The surface covered by this antibody Fv was a short helix and its neighboring loops, where acidic side chains surrounded a patch of small nonpolar residues and exposed backbone. It belonged to a ubiquitin-like domain-containing protein from Agaricomycetidae.

Target sequence: MSQDEEDVKPKLNLTINYEGQTITVKVRANTSFTKIFQAAEKKFGKEPGTFKFRAEDQRLRPEQTPAEVGLEDGDQIDAYLEQLGGAL

Starting design: VH: QVQLVQSGAEVKKPGASVKVSCKASGYISELYNVNWMRQAPGQGLEWMGWIYQKGNATKYADKFQGRVTFTLDTSISTAYMELSRLRSDDTAVYYCARLLIVKRALAYWGQGTLVTVSS VL: DVVMTQSPLSLPVTLGQPASISCRSSQSLVNDYGSSILHWYLQKPGQSPQLLIYKASKRASGVPDRFSGSGSGTDFTLKISRVEAEDVGVYYCMQSLQLPYTFGQGTKLEIK

Here is the predicted structure of the unmutated complex.
């Protein structure tokens, strides 16, 4: 009988906040933000690519991972819409 | 939790080189942003530079430019610092530490590696 | 380079009493988002430094709530509400807003 890996690294619980509404996603620390952002947009009823995401004062990019940027269990990601008419 | 384990103490003569390893293990074993510091006996902490896994980008403090090289071997989750042309005032404890980008802080430190340079 | 200046450099404290350590930077440590990129570390005897406070006031995981940080811009304070024997060591402030990253000189906390 093969020994499957039972020491799969724990998932992080990350809170995603949009205008005071929150959801929790359970992800491995090496999951790309592409997947996390897509999950958040789906759960909040937004089209893909609609949100921008930040943790504290760090803009999060899709190709990064929670581990790369140093997010830990229970940390919060803020989702927001890019404002039309603001300077870019 | 993340653990950074450094190689053992070294005794070197002036003019030699030393290579200190820093291996990440535990909960998250990947290296992303590794900073190197040193602390001479009885002195404070001095930043030497960093290496970032993506793009193999490096930054060296001006004082060490030309004498220090940072490398990564991601297959074994290990960062290396090599300091060449050693002199007696390079005697110090050398630390690796992982910077958490979101916090901008050095959150996880290795145990330190004493390098003694004496003739 | 950003110069970080701590005071006092030596801090004898009676067990159970409060302690306060000051750190001043030669330049503002406020980033474009209003956060002060100033951190506090404790190096206990014979150990590597450990993170206590990041971004001036935020407590790192596992750090007791008797430790607090305050300040913004160029003037920062670390406070210990009731000093315990395990708090002995050298405290460093550190900035990571600008390269090179720089540390204060350290404050040695001792029990008198």
């Amino acid at each position: 009988m093969s020994q499957d890996e039972e020491d799969v690294k724990p998932k992080l619980n990350l809170t995603i906040n949009y205008e005071g509404q929150t959801i929790t996603v359970k992800v491995r620390a090496n999951t790309s933000f592409t997947k996390i952002f897509q999950a958040a947009e789906k759960k909040f009823g937004k089209e893909p690519g609609t949100f921008k995401f930040r943790a504290e004062d760090q803009r999060l990019r899709p190709e990064q991972t929670p581990a790369e940027v140093g997010l830990e269990d229970g940390d919060q990601i803020d989702a927001y819409l890019e404002q039309l008419g603001g300077a870019l | 939790q993340v653990q950074l384990v450094q190689s053992g103490a070294e005794v070197k003569k002036p003019g030699a080189s030393v290579k200190v390893s820093c291996k990440a293990s535990g909960y998250i074993s990947e290296l992303y942003n590794v900073n190197w510091m040193r602390q001479a006996p009885g002195q404070g902490l001095e930043w030497m530079g960093w290496i970032y896994q993506k793009g193999n980008a490096t930054k060296y403090a001006d004082k060490f430019q030309g004498r220090v090289t940072f490398t990564l071997d991601t297959s074994i989750s290990t960062a290396y610092m090599e300091l060449s042309r050693l002199r007696s005032d390079d005697t110090a404890v050398y630390y690796c530490a992982r910077l958490l980008i979101v916090k901008r802080a050095l959150a996880y430190w290795g145990q330190g590696t004493l390098v003694t340079v004496s003739s | 380079d950003v110069v970080m200046t701590q005071s006092p450099l030596s801090l004898p404290v009676t067990l159970g009493q409060p302690a306060s350590i000051s750190c001043r930077s030669s330049q503002s440590l406020v980033n474009d988002y209003g956060s002060s990129i100033l951190h506090w570390y404790l190096q206990k005897p014979g150990q590597s430094p450990q993170l206590l406070i990041y971004k001036a006031s935020k407590r790192a995981s596992g750090v007791p709530d008797r430790f607090s940080g305050s300040g913004s811009g160029t003037d920062f304070t670390l406070k210990i509400s009731r000093v315990e024997a395990e708090d002995v060591g050298v405290y460093y402030c550190m900035q990571s807003l600008q390269l090179p990253y720089t540390f204060g000189q350290g404050t040695k906390l001792e029990i008198k």

All structures and effects described here came from a structural model and remain plausible but unverified predictions. Binder residues are labeled heavy-chain or light-chain, and numbering runs sequentially along each chain.

At the start, CDR-H3 lay against the end of the helix, where heavy-chain I101 and V102 made backbone hydrogen bonds with target V69. CDR-H1 reached target K9 and A67, while the light chain faced target E56 and D57.

## Round 1

With heavy-chain K54Y and L100Y introduced, the predicted verdict for binding was impairment. Heavy-chain K54, in CDR-H2, had formed a salt bridge with target E68, and heavy-chain L100, in CDR-H3, had rested against target G70 and E72. The variant could not be placed reliably, so the lost charge and the added bulk were only possible causes. The starting design remained the running best.

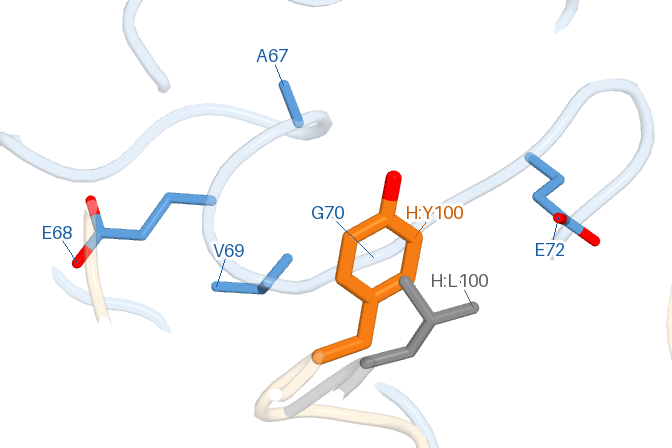
Heavy-chain L100Y near target A67, E68, V69, G70 and E72, with the old side chain gray, the new one orange and target residues blue. The close-ups each come from a single predicted structure, whose polar contacts are dashed; the discussion ignores those that don't recur across predictions.

## Round 2

The binder bearing light-chain N31G and I37F was predicted to perform like the running best. Within CDR-L1, glycine gave up a hydrogen bond to target D57, while phenylalanine packed against that aspartate, which isoleucine had only grazed. Heavy-chain G26 also lost its backbone hydrogen bond to target K9. Gains and losses may have canceled, and neither substitution was kept.

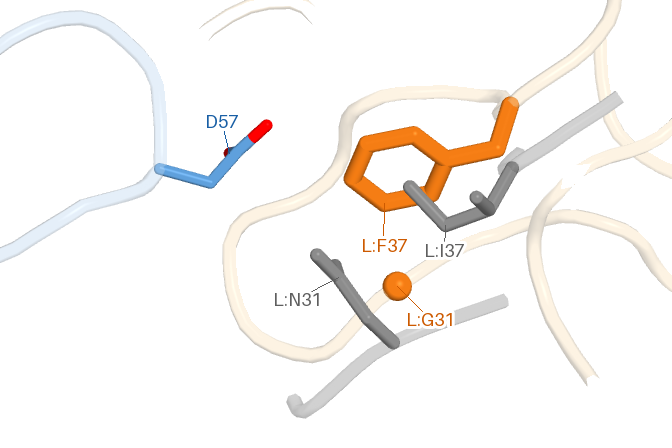
Light-chain I37F and N31G beside target D57.

## Round 3

Between the running best and the variant with heavy-chain I28D and light-chain Y101L, the better predicted binder was the variant. The contacts did not explain this. In CDR-H1, isoleucine had packed against target A29 and A67, whereas aspartate only brushed A67. Light-chain position 101, in CDR-L3, made no lasting contact either way, and hydrogen bonds from heavy-chain G26 and Y52 disappeared. Both substitutions were carried forward.

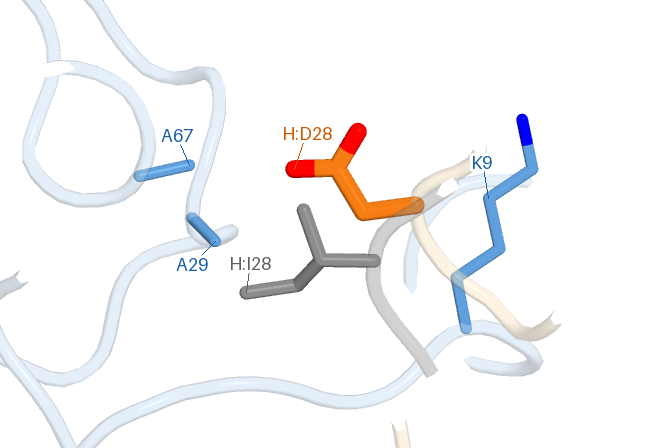
Heavy-chain I28D with target K9, A29 and A67.

## Round 4

The variant with heavy-chain D28L, Q53R and I101P looked, in the model, like a far worse binder than the running best. The first two positions had contributed little contact, but heavy-chain I101 had held target V69 through both side chain and backbone. Proline lacks an amide hydrogen and restricts loop shape, which made it a plausible but unproven cause. No dependable pose emerged, and the variant was dropped.

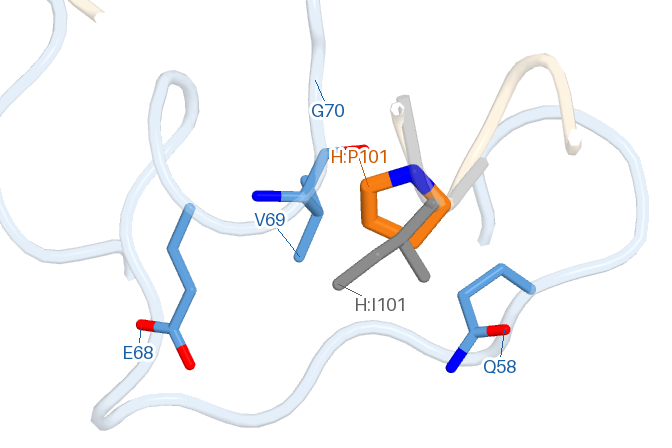
Heavy-chain I101P, laid onto the earlier design's pose, with target Q58, E68, V69 and G70.

## Round 5

Heavy-chain D28G with light-chain Y33F and L99E seemed not to matter for predicted binding. Removing the hydroxyl from light-chain Y33, in CDR-L1, exchanged a hydrogen bond to target R54 for packing, and the ring stayed against target D57. Neither the new glycine nor the CDR-L3 glutamate engaged the target. The hydroxyl therefore appeared dispensable in this combination, and the running best stood.

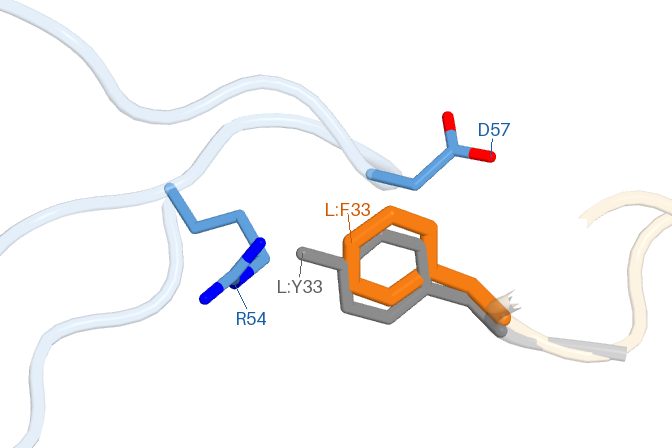
Light-chain Y33F beside target R54 and D57.

## Round 6

For heavy-chain Q53R, the computed verdict was an improved binder. This CDR-H2 glutamine had made no stable contact, and arginine only skimmed target M1. The clearer changes lay in CDR-H1: heavy-chain Y27 gained packing against target A67 and a hydrogen bond to the backbone of target L71, and heavy-chain S29 bonded to target K9. The arginine may thus have acted indirectly, by settling the neighboring loop. It was kept.

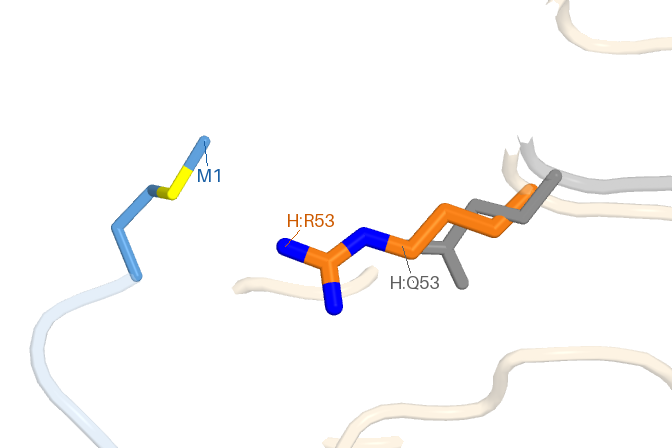
Heavy-chain Q53R near target M1.

## Round 7

Introducing heavy-chain I101E and light-chain K58N brought a large predicted impairment. The isoleucine had lain against target V69, and the CDR-L2 lysine had paired with target E56. Together the substitutions made the binder more negative opposite an acidic surface, a likely penalty, although the model offered no trustworthy pose to inspect. Both were discarded.

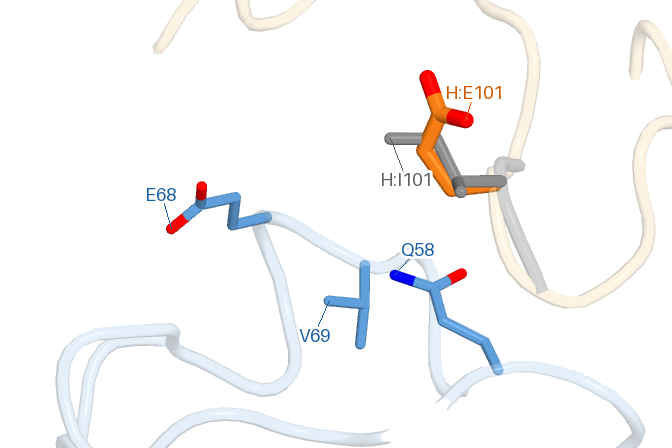
Heavy-chain I101E with target Q58, E68 and V69.

## Round 8

The binder bearing heavy-chain Y27S underperformed the running best in the prediction. Tyrosine had spread over target A29, A67 and G70 and hydrogen-bonded to the backbone of P66 and L71. Serine merely grazed target K9, and heavy-chain S29 lost its bond to that lysine. Serine retains a hydroxyl but apparently lacked the reach and flat ring to cover these small residues, so tyrosine stayed.

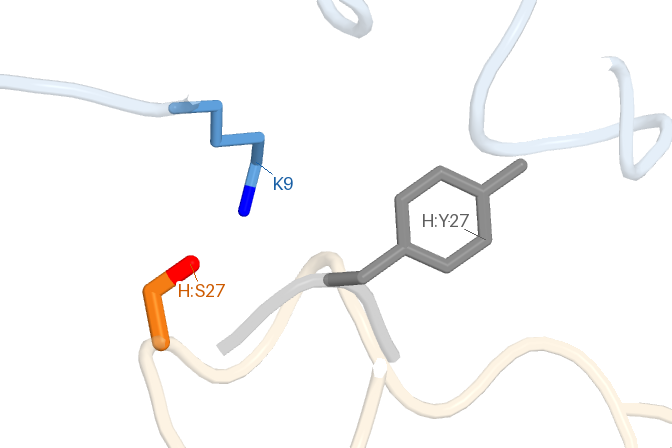
Heavy-chain Y27S near target K9, with the old binder laid onto the new pose.

## Round 9

Of the running best and the heavy-chain I101H variant, the better predicted binder was the running best, by a wide margin. Isoleucine had packed against target V69 beside their shared backbone hydrogen bond, but with histidine the binder found no convincing placement. This lone substitution showed that the side chain mattered, probably because a polar ring fitted poorly against valine. Isoleucine was retained.

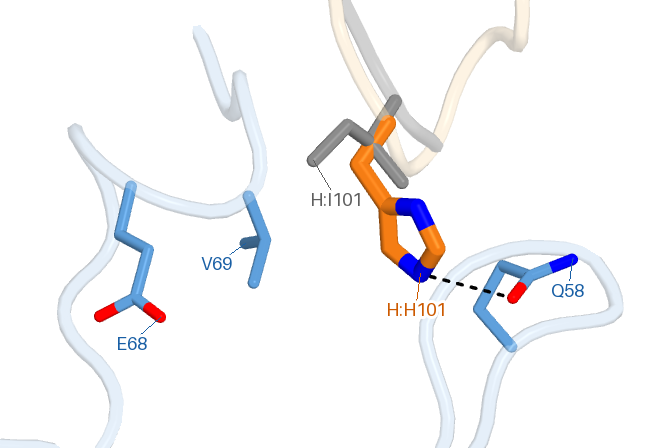
Heavy-chain I101H with target Q58, E68 and V69.

## Round 10

The variant with heavy-chain I101L and Y108H and light-chain Y54F looked like a worse binder in the model. Leucine preserved the contacts with target V69, histidine kept the CDR-H3 hydrogen bond to target E72, and the framework phenylalanine touched target E56 as lightly as tyrosine had. Elsewhere, heavy-chain Y27 lost its packing against target A67, and heavy-chain S29 its bond to target K9. A small shift in seating was possible, but no single substitution could be blamed, and none was kept.

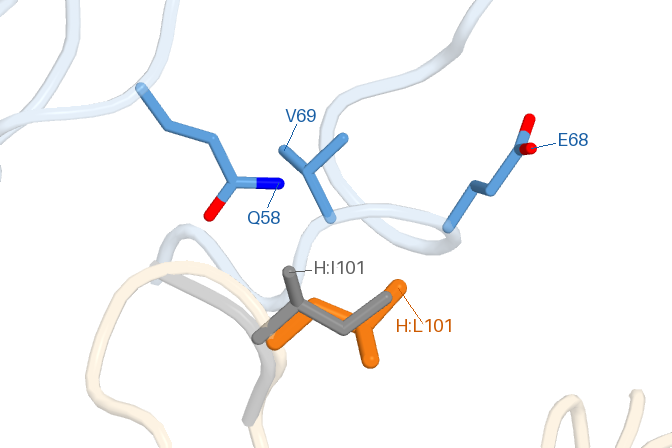
Heavy-chain I101L with target Q58, E68 and V69.

## Round 11

Heavy-chain R53W, I101V and V102R seemed to hurt predicted binding severely. Heavy-chain R53 had hardly reached the target, whereas the other two residues had bonded to the backbone of target V69, with V102 also nestled against target Q58. A long, charged arginine may not have fitted there, though the shortened neighbor or the tryptophan could also have contributed. The pose was unresolved and the variant set aside.

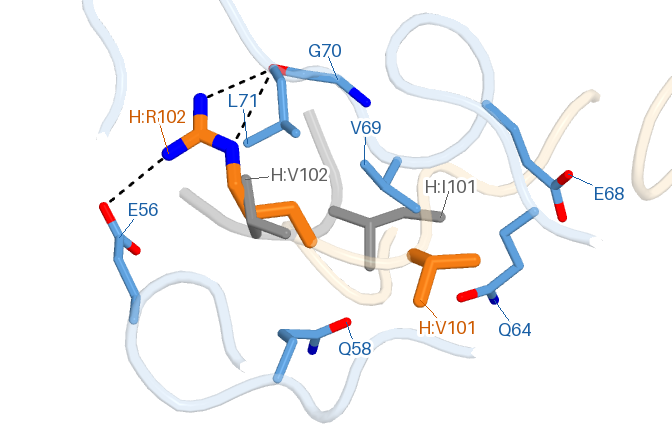
Heavy-chain V102R and I101V among target residues including E56, Q58, V69 and L71.

## Round 12

For heavy-chain E30R with light-chain Y33V, the computed verdict was an impaired binder. The CDR-H1 glutamate had formed a salt bridge with target K9, despite lying near target D4, while arginine only brushed target N30. Heavy-chain Y27 gained target P10 but lost contacts with A67 and L71. Since the light-chain valine still met target D57, the contacts tentatively implicated the charge reversal. Neither substitution was adopted.

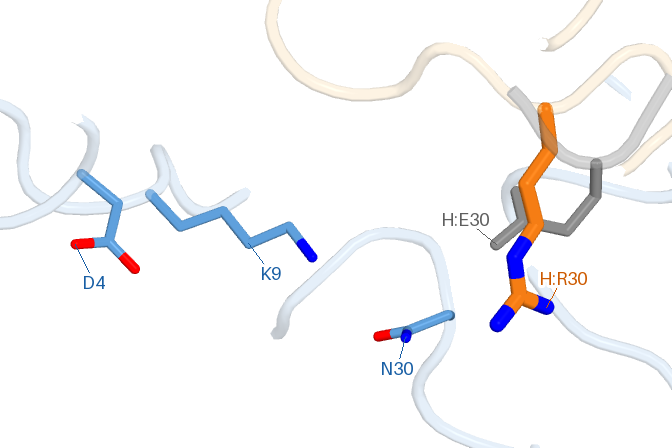
Heavy-chain E30R with target D4, K9 and N30.

## Round 13

With light-chain N31D and S35D introduced, binding was predicted to be far worse. Light-chain position 31 lost its hydrogen bond to target D57, and position 35, previously in slight contact, now put a negative charge beside it. Asparagine and serine can donate hydrogen bonds to a carboxylate, whereas aspartate would be expected to repel it. The running best was unchanged.

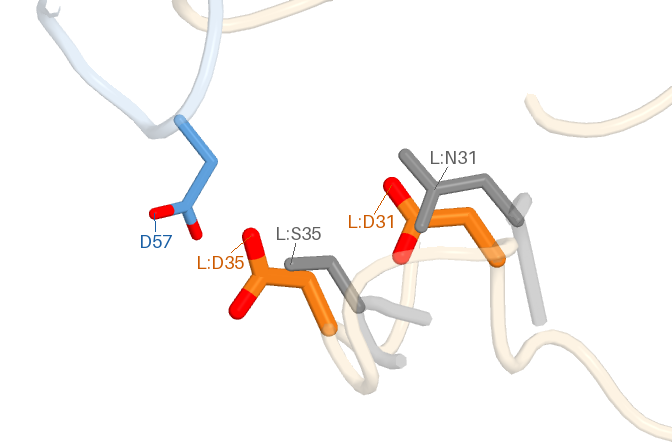
Light-chain S35D and N31D around target D57.

## Round 14

The binder bearing heavy-chain R104S and light-chain Y33F was predicted to outperform the running best by a large margin. Heavy-chain position 104, in CDR-H3, had no persistent contact before or after, and the light-chain ring remained against target D57. The gains came elsewhere: heavy-chain Y27 met target P10, heavy-chain R98 bonded to the backbone of target E68, and heavy-chain I101 reached target Q58. Because Y33F had been part of a neutral result in round 5, serine may have helped CDR-H3 settle, but it was never tested alone. Both were carried forward.

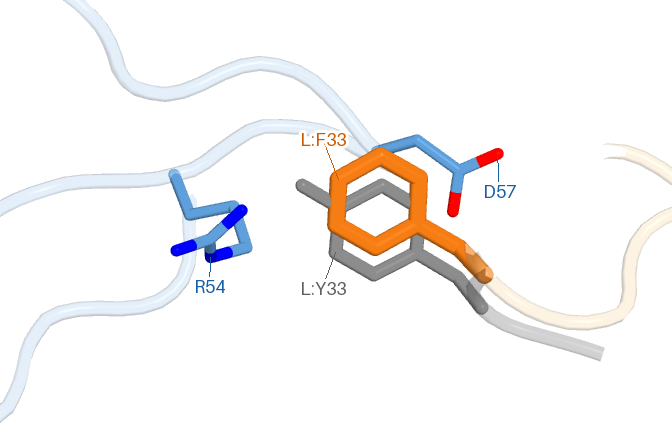
Light-chain Y33F with target R54 and D57.

## Round 15

Between the running best and the variant with heavy-chain A57E, L100K and K103R, the model strongly preferred the running best. The CDR-H2 glutamate, like the alanine before it, made no steady contact. The new lysine added a salt bridge to target E72, while the arginine paired with target E56 and D75 in place of E72 and D75. Meanwhile heavy-chain Y27 lost packing against target G70 and L71, and heavy-chain E30 lost its bridge to target K9. The new charge pairs apparently did not compensate, and the variant was dropped.

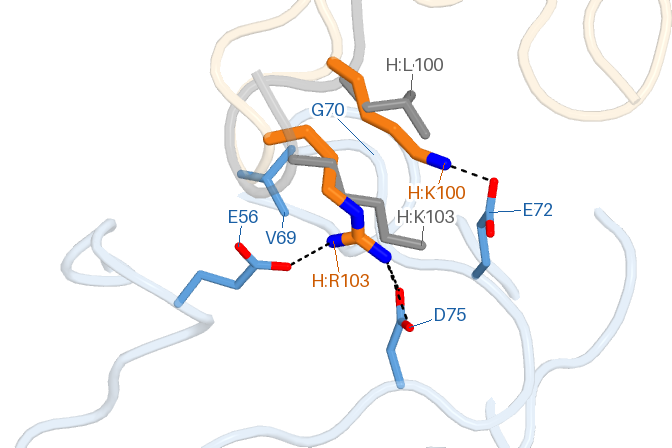
Heavy-chain L100K and K103R with target E56, V69, G70, E72 and D75.

## Round 16

The variant with heavy-chain D28L and Y52V and light-chain Y54H looked like a better binder in the model. Neither heavy-chain position held the target before or after. The framework histidine kept tyrosine's hydrogen bond to target E56 and added packing, although light-chain K58 lost its salt bridge there. Heavy-chain Y108 also gained packing against target E72. Closer fit or the removal of a negative charge may have helped, and all three substitutions were kept.

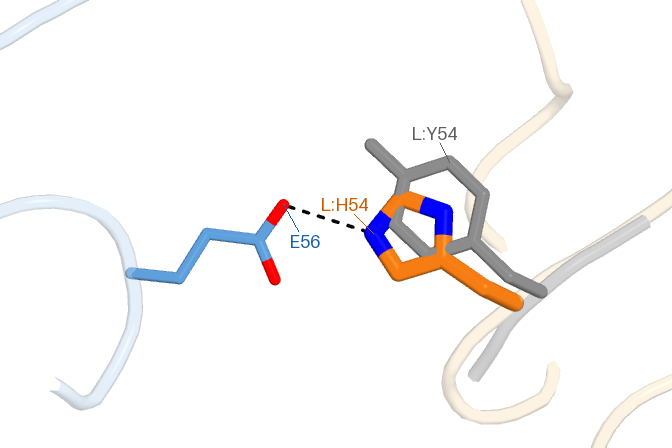
Light-chain Y54H beside target E56.

## Round 17

Heavy-chain K103G seemed to hurt predicted binding greatly. The lysine had formed salt bridges with target E72 and D75, and without it the complex could not be modeled with confidence. Glycine removed that attraction and may also have loosened CDR-H3 beside its backbone pairing with the target. Lysine was retained.

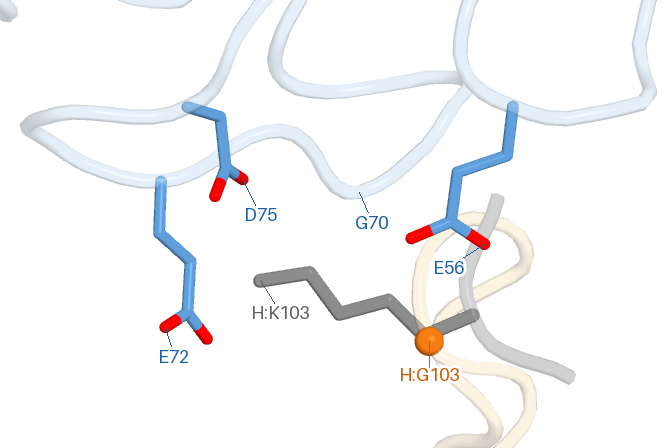
Heavy-chain K103G with target E56, G70, E72 and D75.

## What the target favored

The best design overall came from round 16 and was predicted to bind far better than the start, with a confidently modeled interface. Relative to the start, it carried heavy-chain I28L, Y52V, Q53R and R104S, and light-chain Y33F, Y54H and Y101L.

Final design: VH: QVQLVQSGAEVKKPGASVKVSCKASGYLSELYNVNWMRQAPGQGLEWMGWIVRKGNATKYADKFQGRVTFTLDTSISTAYMELSRLRSDDTAVYYCARLLIVKSALAYWGQGTLVTVSS VL: DVVMTQSPLSLPVTLGQPASISCRSSQSLVNDFGSSILHWYLQKPGQSPQLLIHKASKRASGVPDRFSGSGSGTDFTLKISRVEAEDVGVYYCMQSLQLPLTFGQGTKLEIK

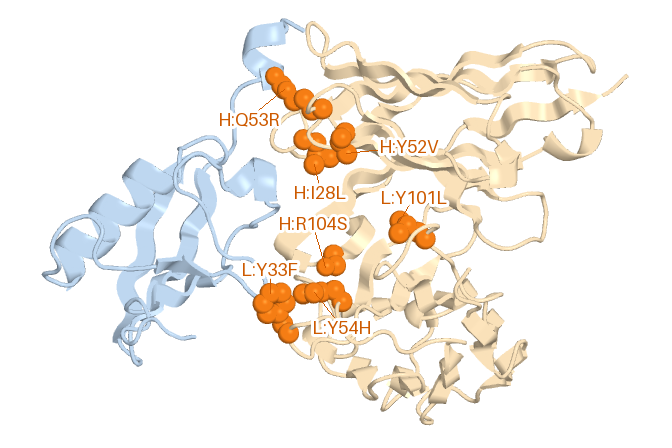
The final complex, with the target pale blue, the binder pale orange and side chains that differ from the start as orange spheres.

At the center, the predictions favored branched nonpolar side chains at heavy-chain I101 and V102, with their backbones paired to target V69. Every variant that replaced this isoleucine fared worse, although only histidine was tested alone. Nearby, heavy-chain L100 covered target G70 and E72, heavy-chain R98 bonded to the helix backbone, and heavy-chain Y27 supplied a broad aromatic ring for which serine was no substitute.

Around that center, the predictions favored complementary polar groups: lysine at heavy-chain 103 for target E72 and D75, and hydrogen-bond donors or positive charge at light-chain N31, S35, H54 and K55 for target E56 and D57. Phenylalanine sufficed at light-chain 33.

The predictions argued against acidic residues facing target D57, and against proline, polar rings or charges in the nonpolar pair of CDR-H3. Adding positive charge was no general remedy, as the variants containing heavy-chain E30R, L100K or V102R suggested. Each improvement preserved the central residues and included a change at a position with no steady target contact, so the predictions favored keeping the core intact and exploring its surroundings.